# Substitutions in a minibinder against a Methanomassiliicoccales zinc-binding protein

Target, a zinc-binding protein from Methanomassiliicoccales: MSEEVDVVICSGYSPGARVLRAAVREASKKERIRMVTVAPALAEIPKAVEEMRALAGRCVVVVDGCEGFCGLQTLMRYGVNPVGKLMLNQYAMVSDKAVQLESEKIVKLVQEARSKCGKA

Starting minibinder, 90 residues: GKKVDLKRLIREEMPKYHDMAEELRRKIEDVADELAEKGLDRIKRVLEFEENGQKVEAHAEVYRDGNYVIVTLRDDEGDDPGIIAAKIPQ

The two are predicted to dock like this:
Amino acid sequence: MSEEVDVVICSGYSPGARVLRAAVREASKKERIRMVTVAPALAEIPKAVEEMRALAGRCVVVVDGCEGFCGLQTLMRYGVNPVGKLMLNQYAMVSDKAVQLESEKIVKLVQEARSKCGKA
Amino acid sequence: GKKVDLKRLIREEMPKYHDMAEELRRKIEDVADELAEKGLDRIKRVLEFEENGQKVEAHAEVYRDGNYVIVTLRDDEGDDPGIIAAKIPQ
């Protein structure tokens, strides 16, 4: 049984942010994932705020690409408690090896999250 | 009314993105200014910049959605959700 997991990510276009998005994309080939970025909600776009509030009823993990924890901080602002959290390694550049490594971590995070959400 | 200064709007009123190259930020600001100047609803641009000695391309799309301006950036491999958004002052 494959239940969709929401993966909330920080926004940006640094090497770390690009590795993050590519890794989530790769993980989505193996697991049902919905990628959600935080910038529209931080700008208070009504649809994005509604989506963020609606995460409270879903199986949610957060993946951040820097020590600013923008993804986690945004979830906390909207009272959403993720069932899993991951901070990527720091990268100076995008590489296939970095994307592969982080993708494997994300797949495991999603599998663990789905198990936790199923027990509830 | 006065034209919306989208360049200033993106720079000053949106959350700062510490993990974005300054050259890319400036180019995005220029695209937003062009959108406002020409009265367009949407612009697509391929933006090139250097990062850690490497040439990088960002496929930028800047568009209006009601009272907001949205920027999406994607690499060559796929779509990214909107990663810069600003509310346009009324």
């Amino acid at each position: 049984m494959s239940e969709e997991v929401d993966v909330v990510i920080c926004s940006g276009y640094s090497p770390g942010a690009r590795v993050l998005r590519a890794a989530v994309r790769e993980a989505s080939k193996k697991e049902r994932i919905r990628m959600v970025t935080v910038a529209p909600a931080l700008a208070e776009i009504p649809k994005a705020v509604e989506e963020m509030r609606a995460l409270a009823g879903r199986c949610v993990v957060v993946v951040d690409g820097c020590e600013g924890f923008c993804g986690l901080q945004t979830l906390m602002r909207y009272g959403v408690n993720p069932v899993g959290k991951l901070m990527l390694n720091q990268y100076a550049m995008v590489s296939d090896k970095a994307v592969q490594l982080e993708s494997e971590k994300i797949v495991k995070l999603v599998q663990e999250a789905r198990s936790k959400c199923g027990k509830a | 009314g006065k034209k919306v200064d989208l360049k200033r709007l993106i720079r000053e009123e949106m959350p700062k993105y510490h993990d974005m190259a300054e050259e890319l930020r400036r180019k995005i600001e220029d695209v937003a200014d062009e959108l406002a100047e020409k009265g367009l609803d949407r612009i697509k641009r391929v933006l090139e910049f250097e990062e850690n000695g490497q040439k990088v391309e960002a496929h930028a799309e800047v568009y209006r959605d009601g009272n907001y301006v949205i920027v999406t950036l994607r690499d060559d491999e796929g779509d990214d959700p909107g990663i810069i958004a600003a509310k346009i002052p009324q």

The site centers on a target loop carrying S11, Y13 and S14. Binder L24, F49, A58 and L73 surround target Y13, while binder E51, D75 and D80 form salt bridges with the target's helical arginines R18, R21 and R25. Binder Y68 lies against target E44, I45 and P46, and binder N52 and Q54 reach target A92 and M93.

Every structure and binding outcome here comes from computation, not experiment. Each variant is built on and compared with the baseline, the best design so far. Substitutions are always in the binder.

## 1. G78D+I83H

G78D+I83H is predicted to bind more weakly. Loop residue G78 has no lasting target contact, and I83, on strand 4, only grazes target S11 and A39. The variant cannot be placed reliably, so lost glycine flexibility and a more polar strand residue are both possible causes.

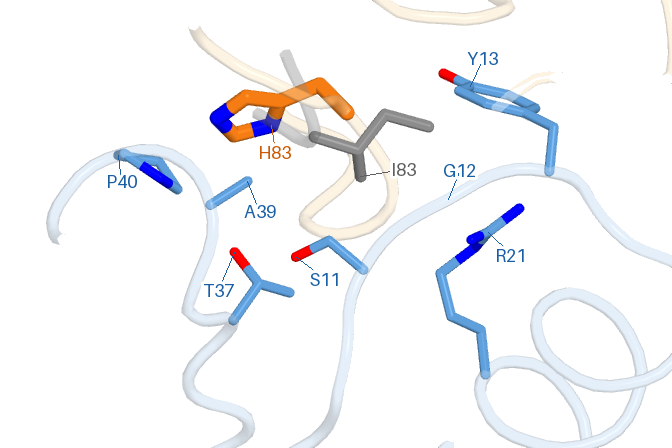
I83H near target S11, Y13 and A39, with the old side chain gray, the new one orange and target residues blue. Dashes in these pictures mark polar contacts in a single prediction; the discussion ignores those that don't recur across predictions.

## 2. E57I

With E57I alone, predicted affinity falls. E57, on strand 2, lightly touches target Y13. Isoleucine removes a charge and generally suits strands, but the modelled binding mode is uncertain, and contacts do not explain the loss.

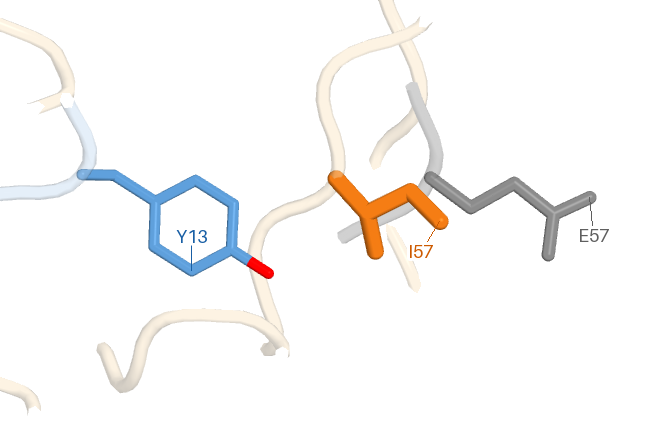
E57I beside target Y13, overlaid on the baseline pose.

## 3. I83L+A85S

The pair I83L+A85S lowers predicted affinity. Both strand 4 residues skim the target, I83 at S11 and A39, and A85 at A39, A43 and I45. Serine may suit that nonpolar patch poorly, though no dependable pose supports the idea.

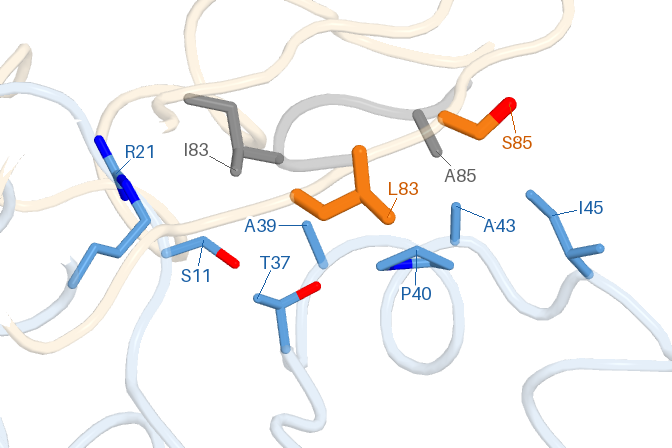
I83L+A85S near target S11, A39, A43 and I45, overlaid on the baseline pose.

## 4. E57Q+A85S

Predicted binding is weaker for E57Q+A85S. Glutamine neutralizes binder position 57 beside target Y13, and serine again adds a hydroxyl near target A39, A43 and I45. Placement is unreliable, and A85S is never tested alone, so its share is unknown.

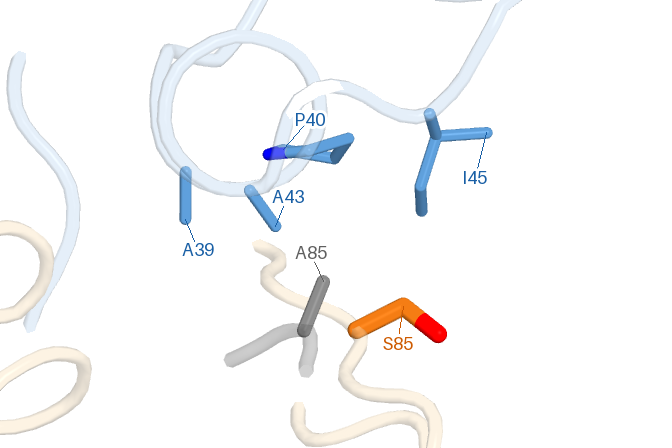
A85S near target A39, A43 and I45, overlaid on the baseline pose.

## 5. F49R+I70L+E77T

F49R+I70L+E77T is expected to bind more weakly. F49, on strand 1, rests against target Y13, whereas I70 and E77 only brush target I45 and R25. Replacing an aromatic ring with a positive charge near target R18 could be costly, but the pose is too uncertain to tell. The starting design remains the baseline.

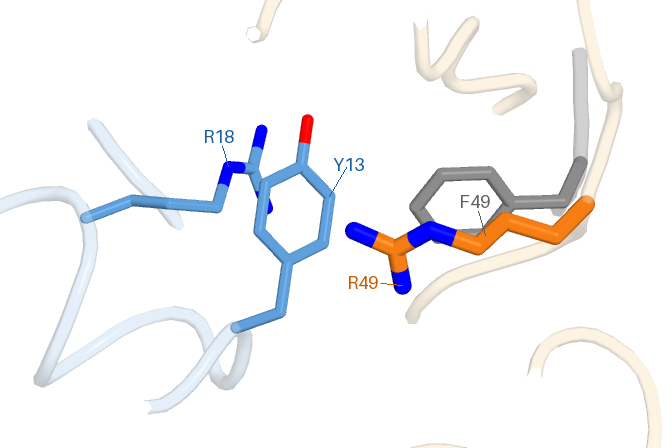
F49R beside target Y13 and R18.

## 6. E13Q+F49Y+E57I

For E13Q+F49Y+E57I, predicted affinity rises. Binder position 13, in helix 1, stays off the interface. Y49 touches target Y13 and R18 only lightly, while I57 gains a backbone hydrogen bond to target Y13. Losses elsewhere include the salt bridge from binder D80 to target R25.

The new bond uses the main chain, so it may reflect a shift in strand position. Since E57I alone lowers predicted affinity, its effect apparently depends on its companions. All three substitutions enter the baseline.

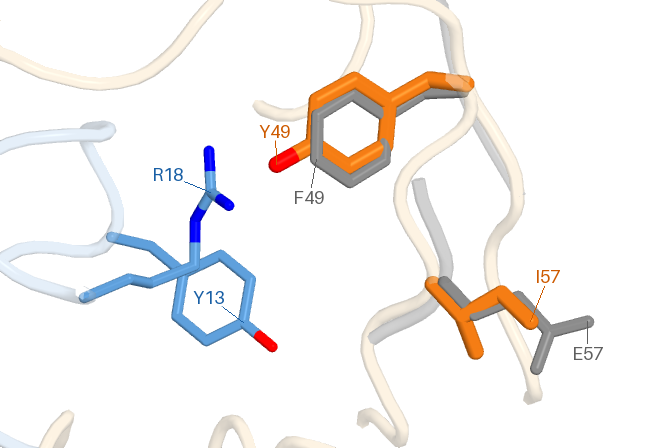
F49Y and E57I beside target Y13 and R18.

## 7. Q54E+D75P

Q54E+D75P is predicted to bind more tightly. Position 54, on strand 2, loosens its contact with target M93. Loop position 75 trades a salt bridge with target R25 for proline packing against target Y13. Binder Y49 also settles against that ring, and binder D80 and I83 gain backbone hydrogen bonds to target R21 and S11.

Proline may help by stiffening the loop and offering the tyrosine a nonpolar face, though its effect is not isolated. Both substitutions carry forward.

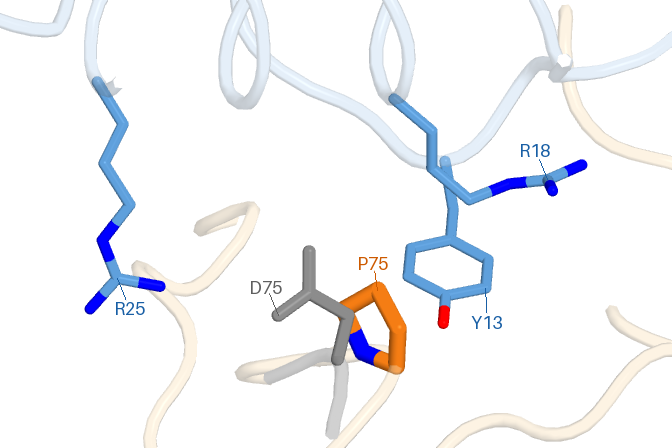
D75P with target Y13, R18 and R25.

## 8. L24M+I70Y+I84W

Predicted affinity falls sharply with L24M+I70Y+I84W. In the baseline, helix 2 residue L24 contacts target Y13, strand 3 residue I70 contacts target I45, and I84 grazes target A39. No trustworthy pose emerges. The large aromatics may crowd the interface or the binder's own core.

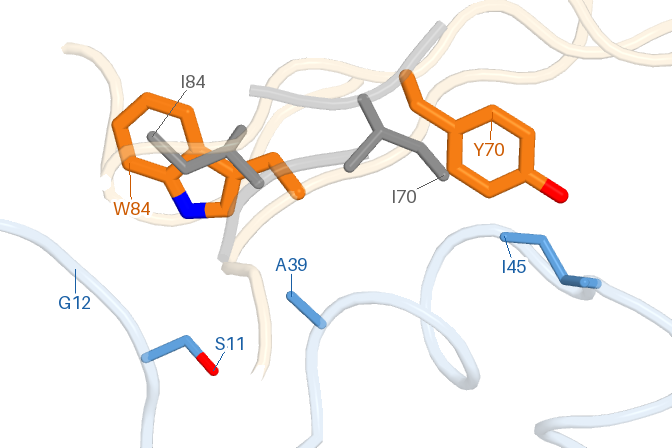
I70Y and I84W near target S11, G12, A39 and I45.

## 9. G78D+G82V

G78D+G82V gives weaker predicted binding. D78 loses the backbone hydrogen bond that G78 makes to target R25 in this baseline. V82, on strand 4, fits against target G12, Y13 and R21 more closely than glycine does, but binder I83 loses its bond to target S11. The added packing may come at the expense of backbone geometry.

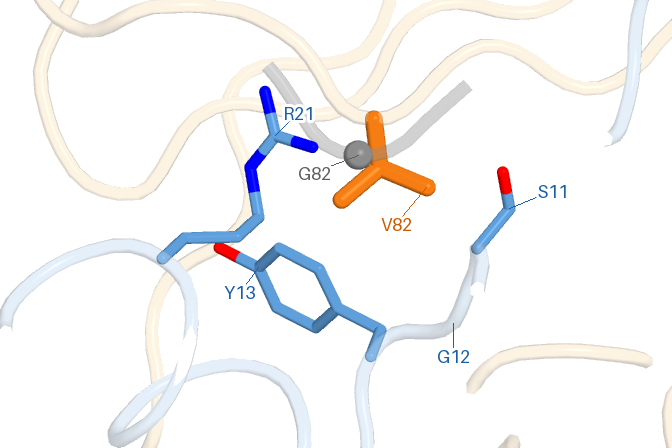
G82V among target S11, G12, Y13 and R21.

## 10. R74G+G82V

R74G+G82V also reduces predicted affinity. Position 74, on strand 3, keeps its backbone hydrogen bond to target Y13, which needs no side chain. V82 now meets target P40 and bonds through its backbone to target T37, while binder P75 leaves target Y13. This suggests a shifted binding mode, and neither valine variant is kept.

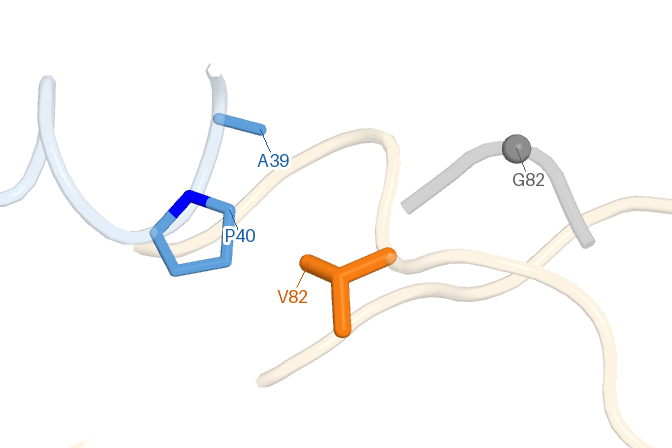
G82V near target A39 and P40, with the baseline binder overlaid on the new pose.

## 11. K16S+D19M

K16S+D19M leaves predicted affinity about the same. At helix 1 position 16, lysine's contact with target C70 gives way to a serine hydrogen bond with the backbone of target S11. M19, like D19, merely brushes target S14, and binder K87 gains a salt bridge with target E44. The changes may offset each other, and the baseline stands.

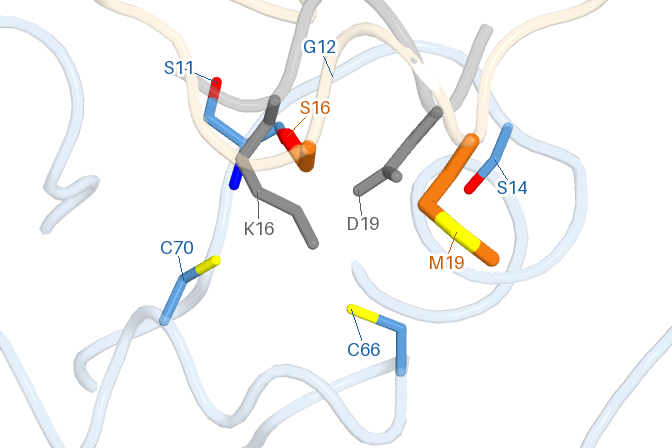
K16S+D19M near target S11, S14 and C70.

## 12. D33E

D33E raises predicted affinity. Neither residue at this helix 2 position holds a target contact. Elsewhere, binder Y17 gains packing against target S11 and G12, and binder D80 against target R21, while binder Y68 loses packing with target E44 and binder I83 loses its bond to target S11.

Glutamate favors helices more than aspartate does, so a steadier helix is a plausible indirect cause. D33E joins the baseline.

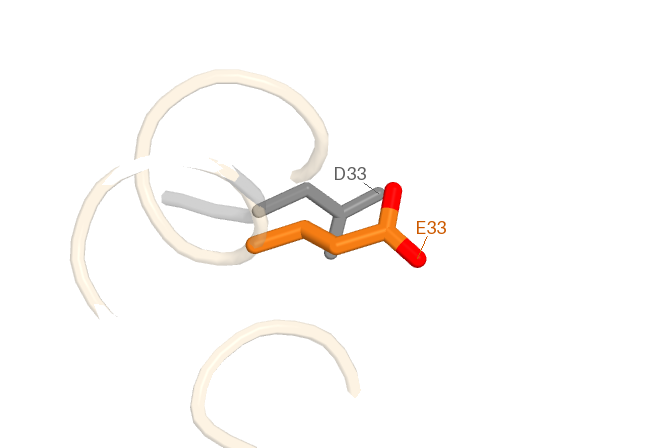
D33E, with no target residue close enough to draw.

## 13. P81Y

P81Y is predicted to bind far more weakly. The loop proline only grazes target R21, and the tyrosine gains a backbone hydrogen bond to it. However, binder Y17 loses target G12, and binder H18 loses target C66 and G68. Proline may therefore maintain a loop shape that helps seat the rest of the binder.

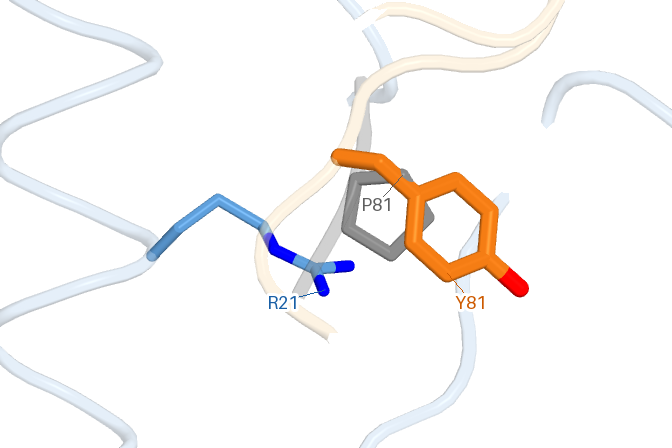
P81Y beside target R21.

## 14. D41N+G78N

Predicted affinity drops with D41N+G78N. Neither loop position holds a target contact before or after. Binder D19 gains a main-chain hydrogen bond with target S14, but binder Y17 leaves target S11 and G12, and binder H18 leaves target C66. Every variant replacing G78 fares worse, hinting at a preference for glycine, although each carries another substitution.

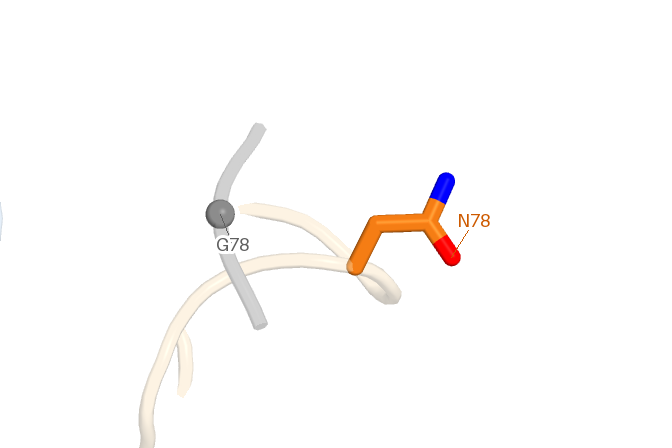
G78N with the baseline binder overlaid on the new pose and no target residue in range.

## 15. P15R+K27F+D41N

The combination P15R+K27F+D41N weakens predicted binding. These positions, in helix 1, helix 2 and a loop, all stay clear of the target. Binder I83 regains its bond to target S11, but binder Y49 loses packing with target Y13, and binder D80 with target R21 and M35. The effect appears indirect, and contacts do not identify its source.

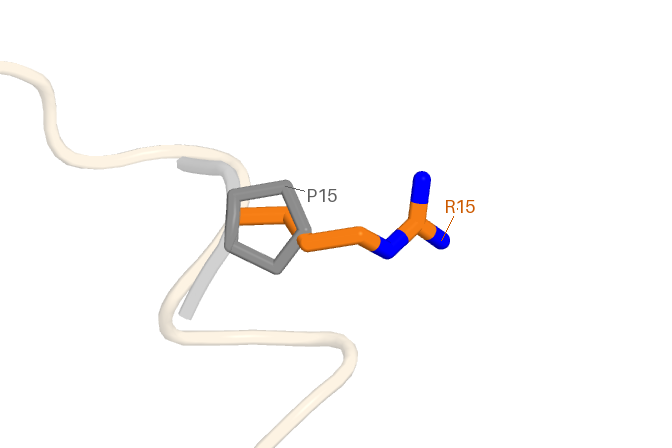
P15R in the binder, with no target residue near enough to show.

## 16. E54N+A58I+P75K

E54N+A58I+P75K brings a large fall in predicted affinity. In the baseline, E54 lies against target M93, and A58 and P75 both touch target Y13. The variant has no reliable placement. Isoleucine could crowd the tyrosine, and lysine would bring positive charge toward the target's arginines, but neither explanation is tested separately.

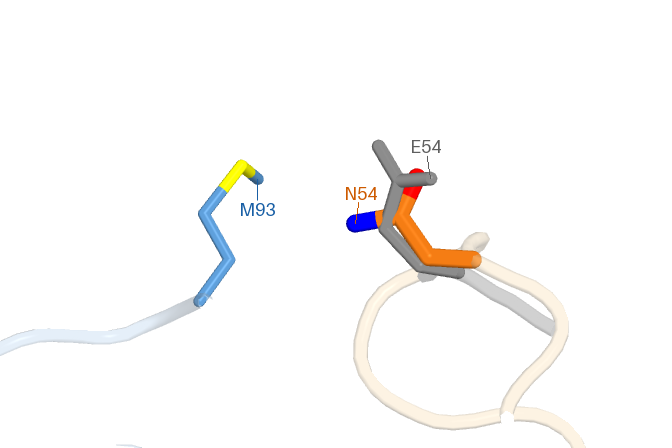
E54N beside target M93, overlaid on the baseline pose.

## 17. E51W+I57A+Y68F

Much weaker binding is predicted for E51W+I57A+Y68F. E51 touches target P15 and pairs with target R18, I57 bonds through its backbone to target Y13, and Y68 hydrogen-bonds to the backbone of target E44. Tryptophan cannot form the salt bridge, and phenylalanine lacks the hydroxyl. Those losses could explain the result, though the new pose is uncertain.

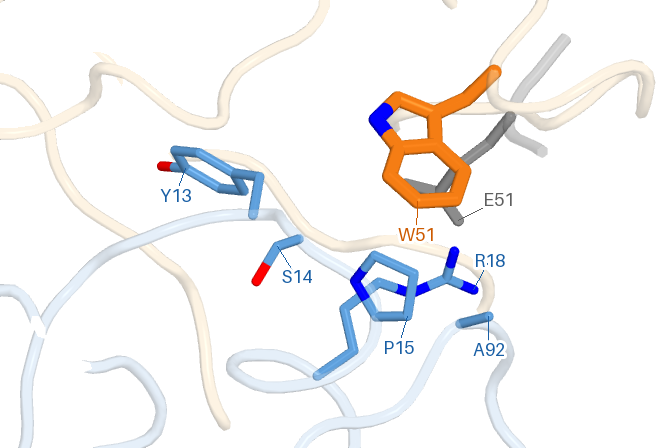
E51W near target Y13, P15, R18 and A92.

## 18. Y49F+P75E

With Y49F+P75E, predicted affinity falls. F49 keeps the contact with target Y13. E75 touches target Y13 and R18, adds a backbone hydrogen bond to that tyrosine, and forms salt bridges with target R21 and R25. Meanwhile, binder Y17 loses target S11 and G12, and binder H18 loses target C66. The local gains may not repay these losses or the loss of proline's rigidity.

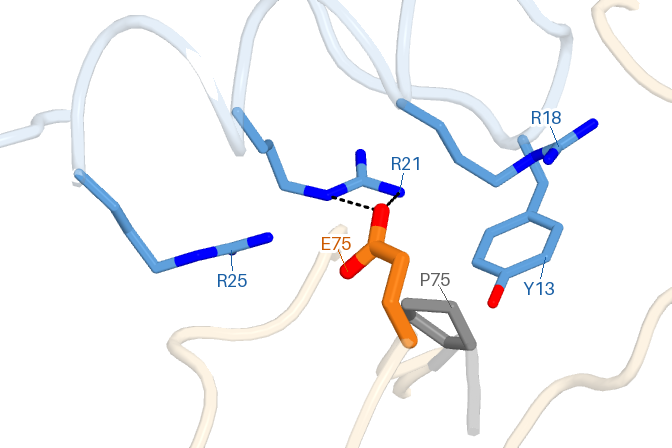
P75E among target Y13, R18, R21 and R25.

## The final design

The best design is variant 12, carrying E13Q+D33E+F49Y+Q54E+E57I+D75P. It is predicted to bind far more tightly than the start, and its interface is modelled with confidence.

Final sequence: GKKVDLKRLIREQMPKYHDMAEELRRKIEDVAEELAEKGLDRIKRVLEYEENGEKVIAHAEVYRDGNYVIVTLRPDEGDDPGIIAAKIPQ

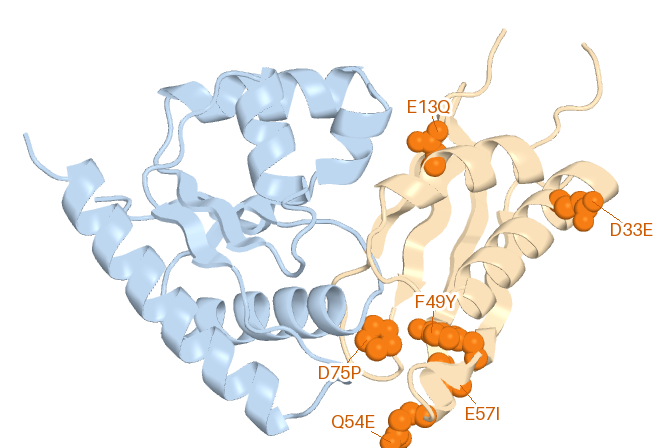
The whole final complex, target pale blue and binder pale orange, with side chains that differ from the start as orange spheres.

## What this target wants

The predictions favor a close, largely nonpolar surround for target Y13: aliphatic binder M20, L24 and L73, aromatic Y49, small A58 and rigid P75. The backbones of binder I57 and R74 supply its hydrogen bonds.

Around that center, the favored design places acidic binder E51 and D80 opposite target R18 and R25, with D80 also holding target R21. Binder Y68 offers a ring to target I45 and P46 and a hydrogen bond to the backbone of target E44. Binder I83 covers target A39 and P40 and pairs its main chain with target S11, while binder N52 and E54 meet target A92 and M93. The rings of binder Y17 and H18 contact target S11, G12, C66 and G68, and several variants with lower predicted affinity lose part of this patch.

Away from direct packing, the predictions favor glutamate at binder position 33 and proline at 81. More tentatively, because the evidence comes from combined substitutions, they favor keeping binder G78 and G82, and avoiding positive charge at 49 and 75 and added bulk at 58, 70 and 84. A new salt bridge or hydrogen bond does not by itself ensure tighter predicted binding when contacts elsewhere are lost.